Design review: a minibinder for a Pedobacter agri DUF4397 domain-containing protein

The binder covers a stretch of strands and loops on the DUF4397 domain-containing protein from Pedobacter agri, where aromatic side chains lie among polar and charged ones. It also reaches the target's helical N-terminal segment. The starting design is a 63-residue minibinder with two helices joined by a short loop. All structures and outcomes here are computed, and none has been measured in the laboratory.

Target sequence: MKKFSLILLVIFIANLGCKKNGGGGLCACSPLESTPSLIVLKGNSGIDLLNPATPGFFDKNQIQLYSKDVNNNIKYINVYINTPFTFNSDNKISYYQLASYELISLAKNIDNNFYLKLGSDKIYQLNLEVKNGVIVKLLVNNIAAPQEYASPRSIYTIQVQ

Starting binder: SKEAMKRMVRRMRRRSRRIHRRFMNAQQGKNDEESRRLEELASEIQNALELIFYEMLELIDAL

In silico complex, binder last:
Amino acid sequence: MKKFSLILLVIFIANLGCKKNGGGGLCACSPLESTPSLIVLKGNSGIDLLNPATPGFFDKNQIQLYSKDVNNNIKYINVYINTPFTFNSDNKISYYQLASYELISLAKNIDNNFYLKLGSDKIYQLNLEVKNGVIVKLLVNNIAAPQEYASPRSIYTIQVQ
Amino acid sequence: SKEAMKRMVRRMRRRSRRIHRRFMNAQQGKNDEESRRLEELASEIQNALELIFYEMLELIDAL
């Protein structure tokens, strides 16, 4: 019964996707399947710094993701916090994730600098390589970030000091 | 055909992600408790849809 309702909802959503008025730009849909970039923030001993139960966690209003244009003007990038989830019975992520849909489309090559500010004074330089709409490499202050969850999602870890 | 069914599932998946992105972008800058609850709910819904799409693609491959 509930499975049937979900299938009908998915079919209904598929019929709503044809919108013609906003479809002028070929760059509006950069990846074929738009996936968010996902980043886990770990503290000492692997503590989850996005989990509200963690002492000293970073709330959404303490997190800024941005780039700088050629004139050094700050360009803020939308970011949200994604909840822990199970992808299937053998795959789950127990960490909250910092997520952004726009980051993948904005990264032209590994030399594009992005900045993640945590709280009042922690700023990390991010550089990423994207292939086929997926992040295949993330550098944090020019050091390769470990991949927290390889397949089917690209989830990377920032170790916060 | 299998290929046609897979293309339909992938299109639905792309559309669901687009809707989720538009919703999360509309929540940007809101910091109240209701907005945080809605963001959590939207994320849970999208996670469930991703599992459904994954299972549909696996079933199609098994044909």

Changes always refer to binder residues. Each variant is compared with the parent sequence, meaning the highest-ranked design up to that point.

Variant 1. R15Q+S43R ranks far lower than the parent sequence. In the parent, R15 on the first helix lies against target G17, and S43 on the second hydrogen-bonds to target N82. The variant cannot be placed reliably on the target. A long arginine may not fit where the small serine sits, but the loss of R15 could matter too.

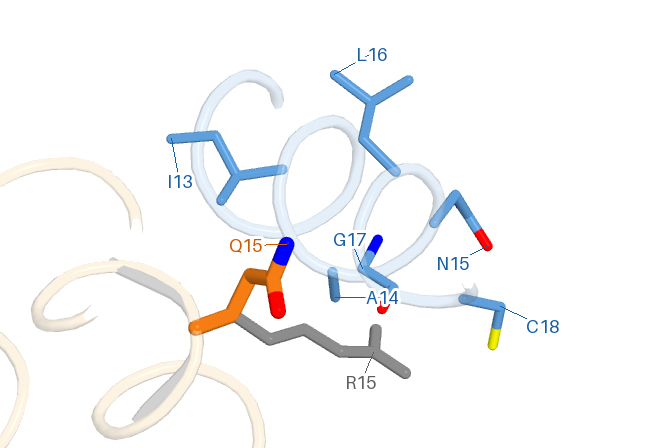
R15Q is shown near target A14, G17 and C18, with the variant laid onto the parent's pose, the old side chain gray, the new one orange and target residues blue. Here and below, any dashes link polar atoms that lie close in one sampled model; the description keeps to bonds found in a majority of the models.

Variant 2. E44K ranks higher. The glutamate on the second helix only grazes target T83, whereas the lysine rests against it. Lysine's longer hydrocarbon stem plausibly suits the threonine's methyl group, though the charge reversal may also contribute. E44K enters the parent sequence.

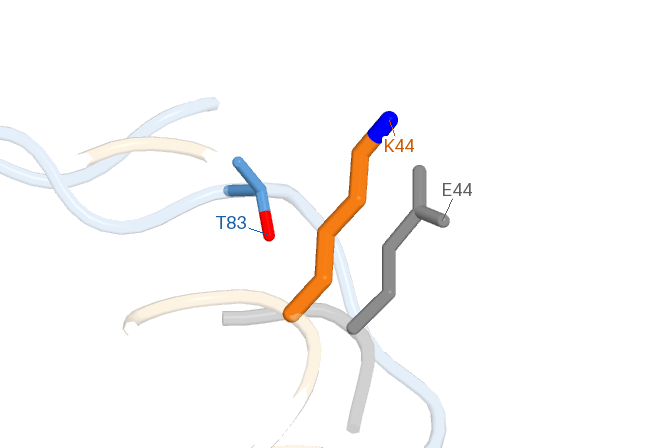
E44K is shown beside target T83.

Variant 3. With L59E, the design ranks far lower. L59, near the end of the second helix, has no lasting contact with the target, yet the variant has no dependable binding position. The contacts do not explain this result, and the leucine stays.

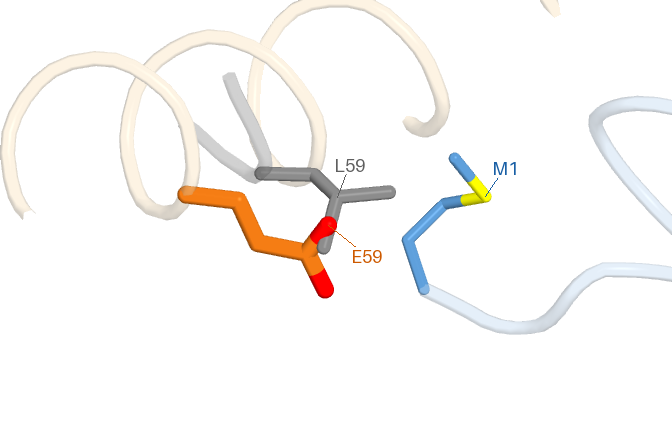
L59E is shown near target M1, with the variant laid onto the parent's pose.

Variant 4. M24I+Y54F also ranks far lower. The parent's M24, on the first helix, leans on the ring of target Y80, while Y54 on the second brushes target N88. No reliable complex emerges for the variant. Branched isoleucine may follow an aromatic surface less well than flexible methionine, although the missing tyrosine hydroxyl cannot be ruled out.

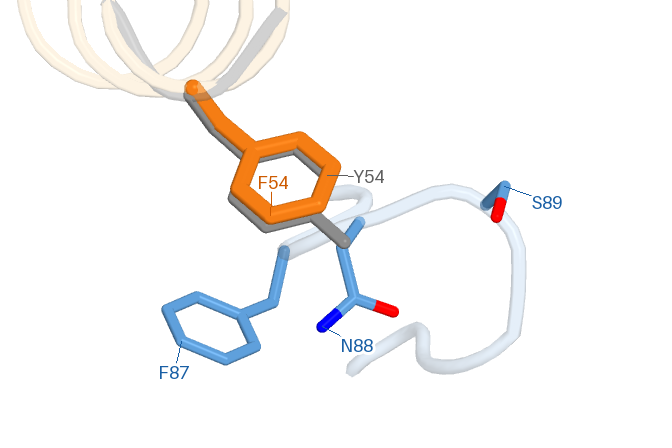
Y54F is shown near target F87, N88 and S89, with the variant laid onto the parent's pose.

Variant 5. The pair I45L+L59F ranks far lower. Neither second-helix residue touches the target consistently in the parent, and the variant's placement is uncertain. Both changes keep hydrophobic character but alter shape, so disturbed packing within the binder is possible. The interface itself offers no explanation.

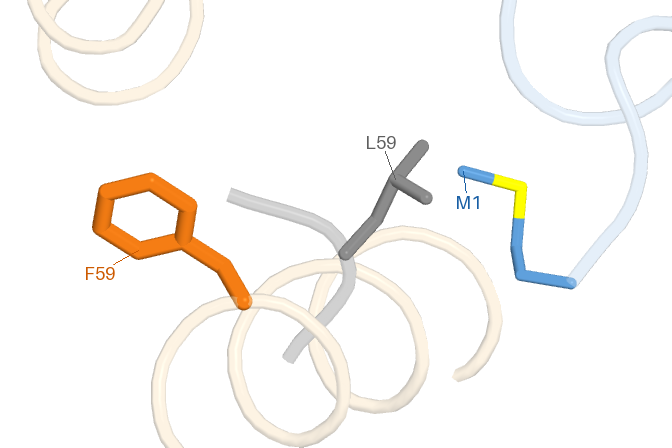
L59F is shown near target M1, with the variant laid onto the parent's pose.

Variant 6. For N25L+L51F, the result is a far lower rank. N25, late in the first helix, sits against target N78 and hydrogen-bonds to both it and target E102. L51 on the second helix lightly touches target T86 and F87. The variant yields no trustworthy arrangement. Leucine cannot make the asparagine's hydrogen bonds, a plausible cost, but the larger ring at 51 may share responsibility.

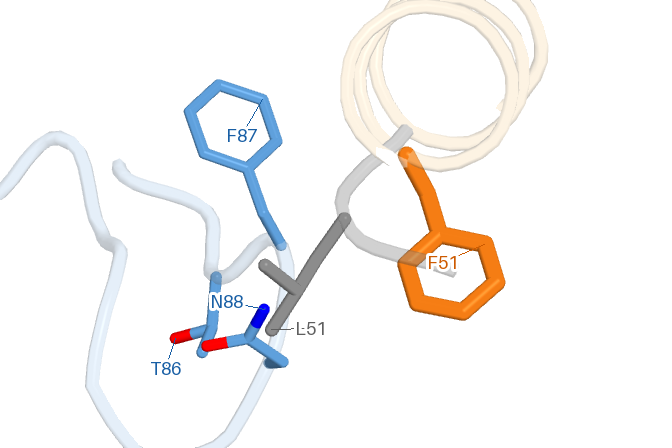
L51F is shown with target T86, F87 and N88.

Variant 7. R13L+R18V ranks higher. Neither first-helix position holds a persistent target contact in the current parent or in the variant. The binder repositions, however: S43 gains a hydrogen bond to target T83, L51 settles against target T86 and N88, and N25 loses its packing against target N78. Any benefit therefore seems indirect, perhaps from less crowding of positive charge on an arginine-rich helix. Both changes are carried forward.

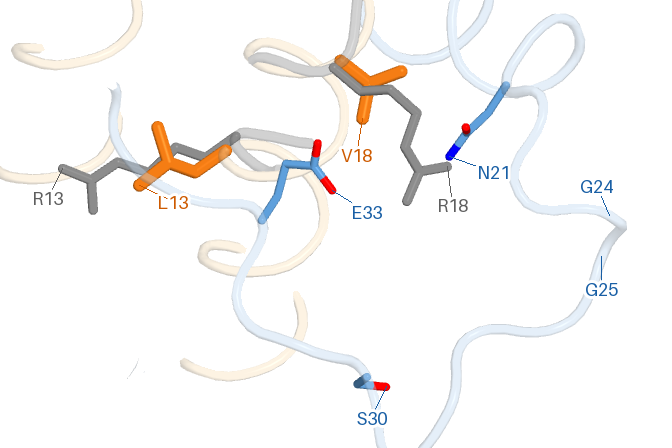
R13L+R18V is shown with target N21, G24, G25, S30 and E33.

Variant 8. V18R+L59E ranks about level with the parent sequence. The restored arginine lies against target E33, the glutamate just reaches target K3, and binder E40 gains contact with target T83. L59E is tolerated here, unlike in variant 3, so its effect appears to depend on the rest of the sequence. Neither change is kept.

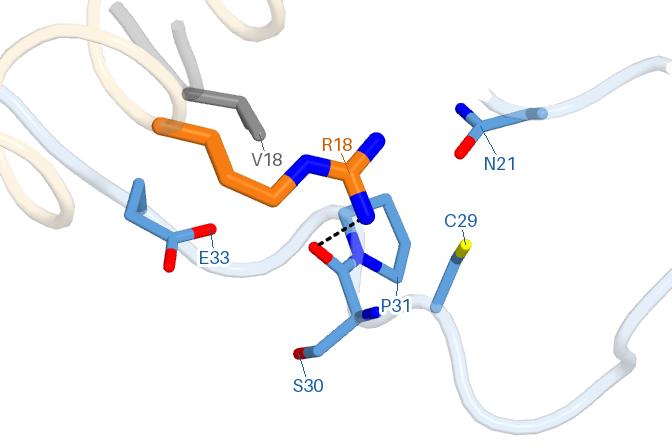
V18R is shown near target S30, P31 and E33.

Variant 9. On its own, R17T ranks lower. The first-helix arginine spans target T35 and Y101, while the short threonine retains only Y101. Binder R15 also leaves target C18, although E40 gains contact with target T83. This single change suggests that position 17 needs enough reach to meet both parts of the surface.

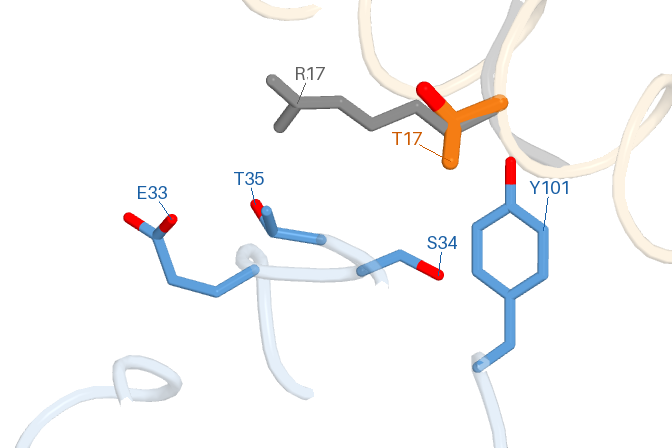
R17T is shown with target E33, S34, T35 and Y101.

Variant 10. Q28T+E50W ranks far lower. Q28, in the binder's loop, rests on target N78 and hydrogen-bonds to the backbone of target V79. Threonine keeps the N78 contact but bonds to that residue instead of V79. On the second helix, E50 only skims target R153, whereas tryptophan spreads across target F85, F87, P152 and R153. The binder moves, and its E39 closes against target K60. The broader contact evidently does not ensure a better fit, and either the lost backbone bond or the bulky ring could be responsible.

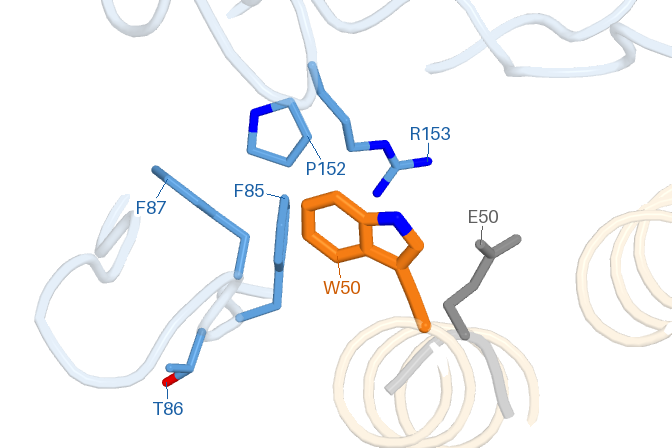
E50W is shown among target F85, T86, F87, P152 and R153.

Variant 11. V18R+S43A ranks higher. Position 18 stays clear of regular target contact with either side chain. S43 hydrogen-bonds to target N82 and T83, including the T83 backbone, and alanine gives these up for a light touch on target I81, N82 and T83. Elsewhere, binder N47 gains a hydrogen bond to target R153, N25 and E40 close against target N78 and T83 respectively, and L51 leaves target N88. Small, helix-favoring alanine may let its neighbors seat better, but its effect is not separated from that of the arginine. Both changes join the parent sequence, returning position 18 to its starting residue.

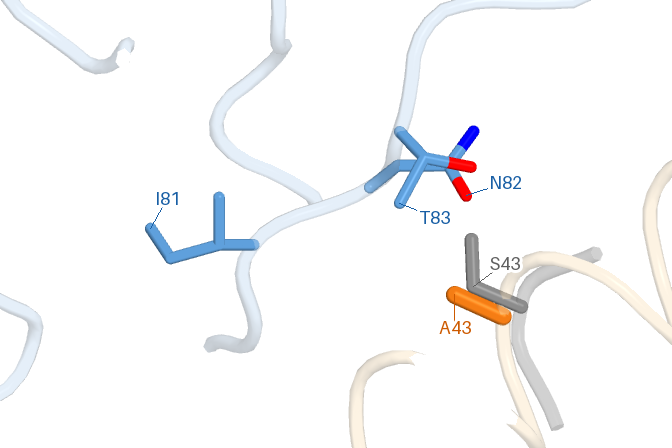
S43A is shown beside target I81, N82 and T83.

Variant 12. N25D+E40I ranks lower. Aspartate keeps the hydrogen bond to target N78 but loses the packing there and the bond to target E102. This fits the exchange of an amide donor for a negative charge near a glutamate. Isoleucine at 40, on the second helix, makes only marginal contact with target T83, where E40 sits firmly. The binder shifts, gaining contact from R18 to target E33 and a salt bridge from E50 to target R153, which apparently do not compensate.

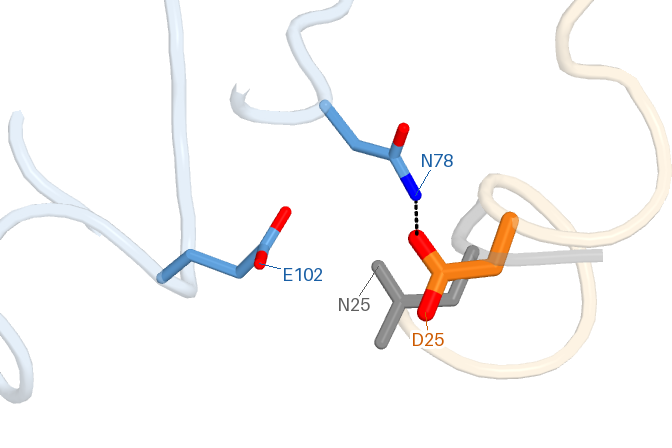
N25D is shown with target N78 and E102.

Variant 13. With R36F+Y54H, the rank is far lower. R36, early in the second helix, forms a salt bridge with target D59. Phenylalanine cannot, and lies against target K60 and N61 instead. Y54 rests on target P152, while the smaller histidine only grazes target F87. As the binder moves, R17 loses target Y101, and N25 loses its packing on target N78 and its bond to E102. Altering both ends of one helix seems to unseat the other, though the two contributions cannot be separated.

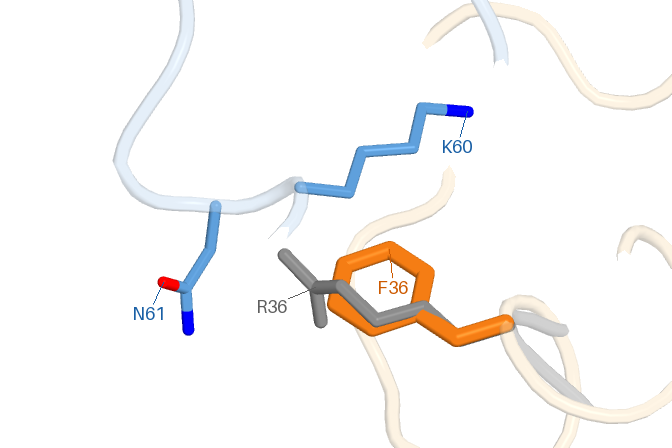
R36F is shown near target K60 and N61, with the old binder laid onto the new pose.

Variant 14. Q28M+F53T ranks lower. Methionine lies along target Y76, I77 and N78 but lacks the amide that bonds to the backbone of target V79. Threonine at 53, on the second helix, loses a faint contact with target V10. In the altered arrangement, binder R21 pairs with target E102, the M24 backbone bonds to target N78, and N31 meets target N61. Meanwhile, binder R17, N25 and E50 lose packing against target Y101, N78 and R153 respectively. As in variant 10, the missing V79 bond is a possible but unisolated cause.

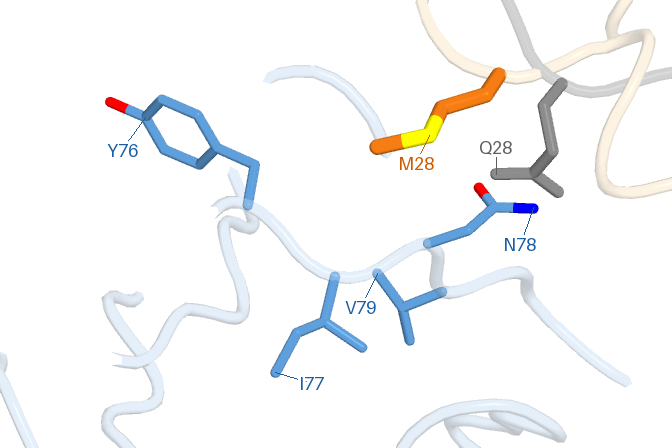
Q28M is shown along target Y76, I77, N78 and V79.

Variant 15. R14Q+N31D leaves the rank essentially unchanged. Position 14, on the first helix, trades a glancing contact with target E33 for one with S34. In the loop, N31 skims target N61, and aspartate hydrogen-bonds to it while bringing a negative charge close to target D59. The binder shifts, and its E40 leaves target T83. Gains and costs may cancel, and the parent sequence stands.

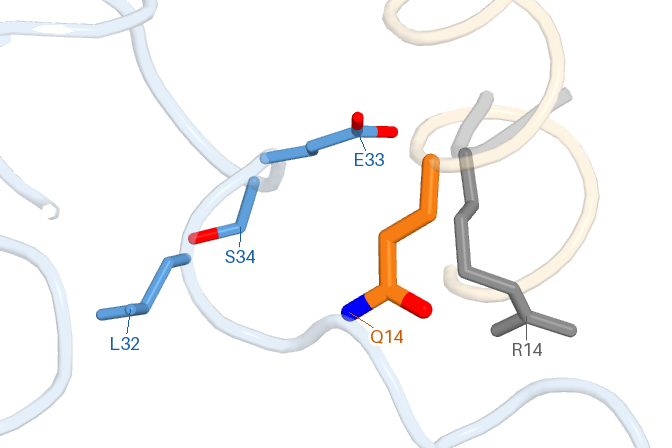
R14Q is shown near target L32, E33 and S34.

Variant 16. The combination R21F+E39Q ranks lower. R21 on the first helix rests on target Y101, and phenylalanine extends that contact to target L32 and E102. On the second helix, glutamine reduces the E39 salt bridge with target K60 to a neutral hydrogen bond. The binder resettles, with R15 losing target C18, N25 its bond to target E102, and E40 its contact with target T83. The added aromatic surface seems insufficient to offset these losses.

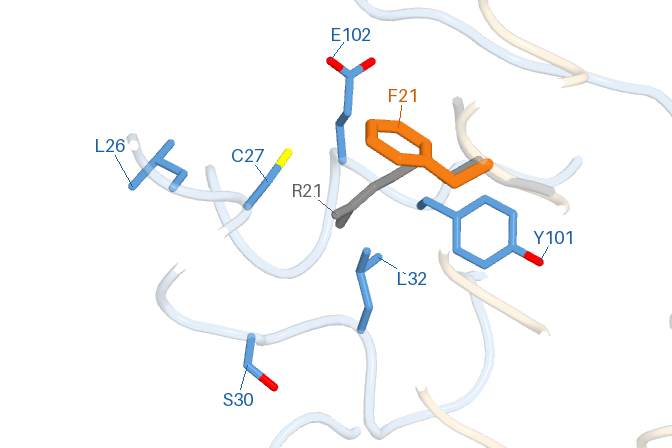
R21F is shown with target L32, Y101 and E102.

Variant 17. E50Q ranks about the same as the parent sequence. The glutamate lies against target R153, whereas glutamine only brushes target F85. The bond from binder N47 to target R153 disappears, as does the contact of binder Y54 with target P152. These contacts and the negative charge at 50 appear dispensable in this setting. The change is not adopted.

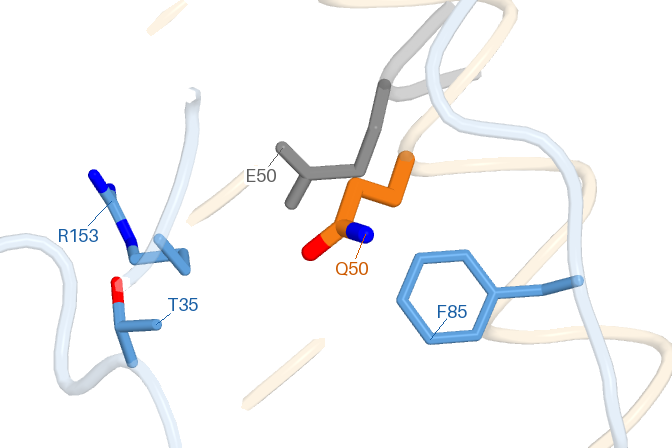
E50Q is shown with target T35, F85 and R153.

Variant 18. R15Y+E55S ranks lower. Tyrosine lies against target G17, in place of the arginine's contact with C18. Position 55, on the second helix, does not engage the target in either form. The binder moves, bringing R18 onto target E33 and forming salt bridges from R21 to target E33 and from E50 to target R153, while N25 loses its packing on target N78. The contacts do not clearly explain the drop, and serine's weaker helix preference may play a part.

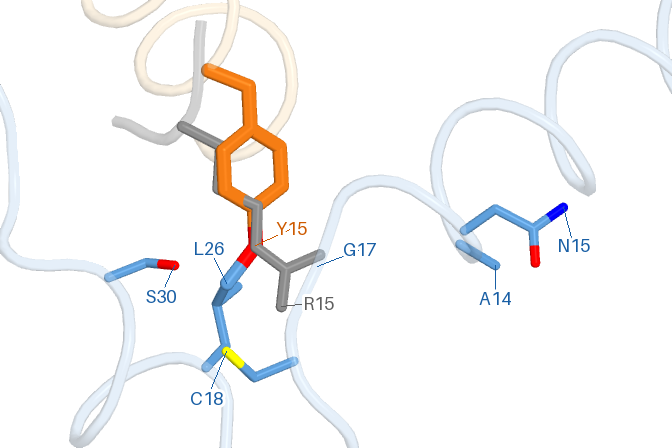
R15Y is shown near target A14, N15, G17 and C18.

The best design overall is variant 11, which differs from the start by R13L+S43A+E44K. It ranks far higher than the starting design, and its interface is predicted with confidence.

Final binder: SKEAMKRMVRRMLRRSRRIHRRFMNAQQGKNDEESRRLEELAAKIQNALELIFYEMLELIDAL

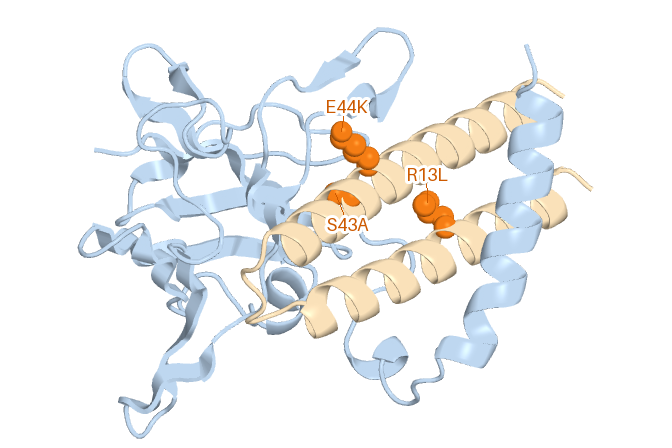
The final complex is shown with the target pale blue, the binder pale orange and the side chains that differ from the start as orange spheres.

The predictions favor a binder that meets this target's aromatic residues while preserving the polar contacts around them. On the first helix, H20 and M24 cover target Y80, and R17, H20 and R21 gather around target Y101. The long arginine at 17 is supported by a single change, and it also reaches target T35 and the E33 backbone. Amides appear to suit positions 25 and 28, where N25 bonds to target N78 and E102, and Q28 to the V79 backbone.

On the second helix, the favored design keeps positive R36 opposite target D59 and negative E39 opposite target K60. Near target T83, it has lysine at 44, the one gain traced to a single change, and a small alanine at 43. N47 bonds to target N82 and T83 and rests on F85, while L51 and I52 offer hydrophobic side chains to target F87 and L6. H20, N47 and I52 are never varied, so their roles rest on the modelled structure alone. Position 50 accepts glutamate or glutamine.

The predictions argue against shortening R17, replacing the amides at 25 and 28, or breaking the charge pairs at 36 and 39. Every variant that adds an aromatic ring at a previously nonaromatic position ranks lower, even where contact broadens. Apart from R17, these cautions come from paired changes and remain inferences. Positions with little target contact also need care, since the computed effect of L59E differs sharply from one sequence to another.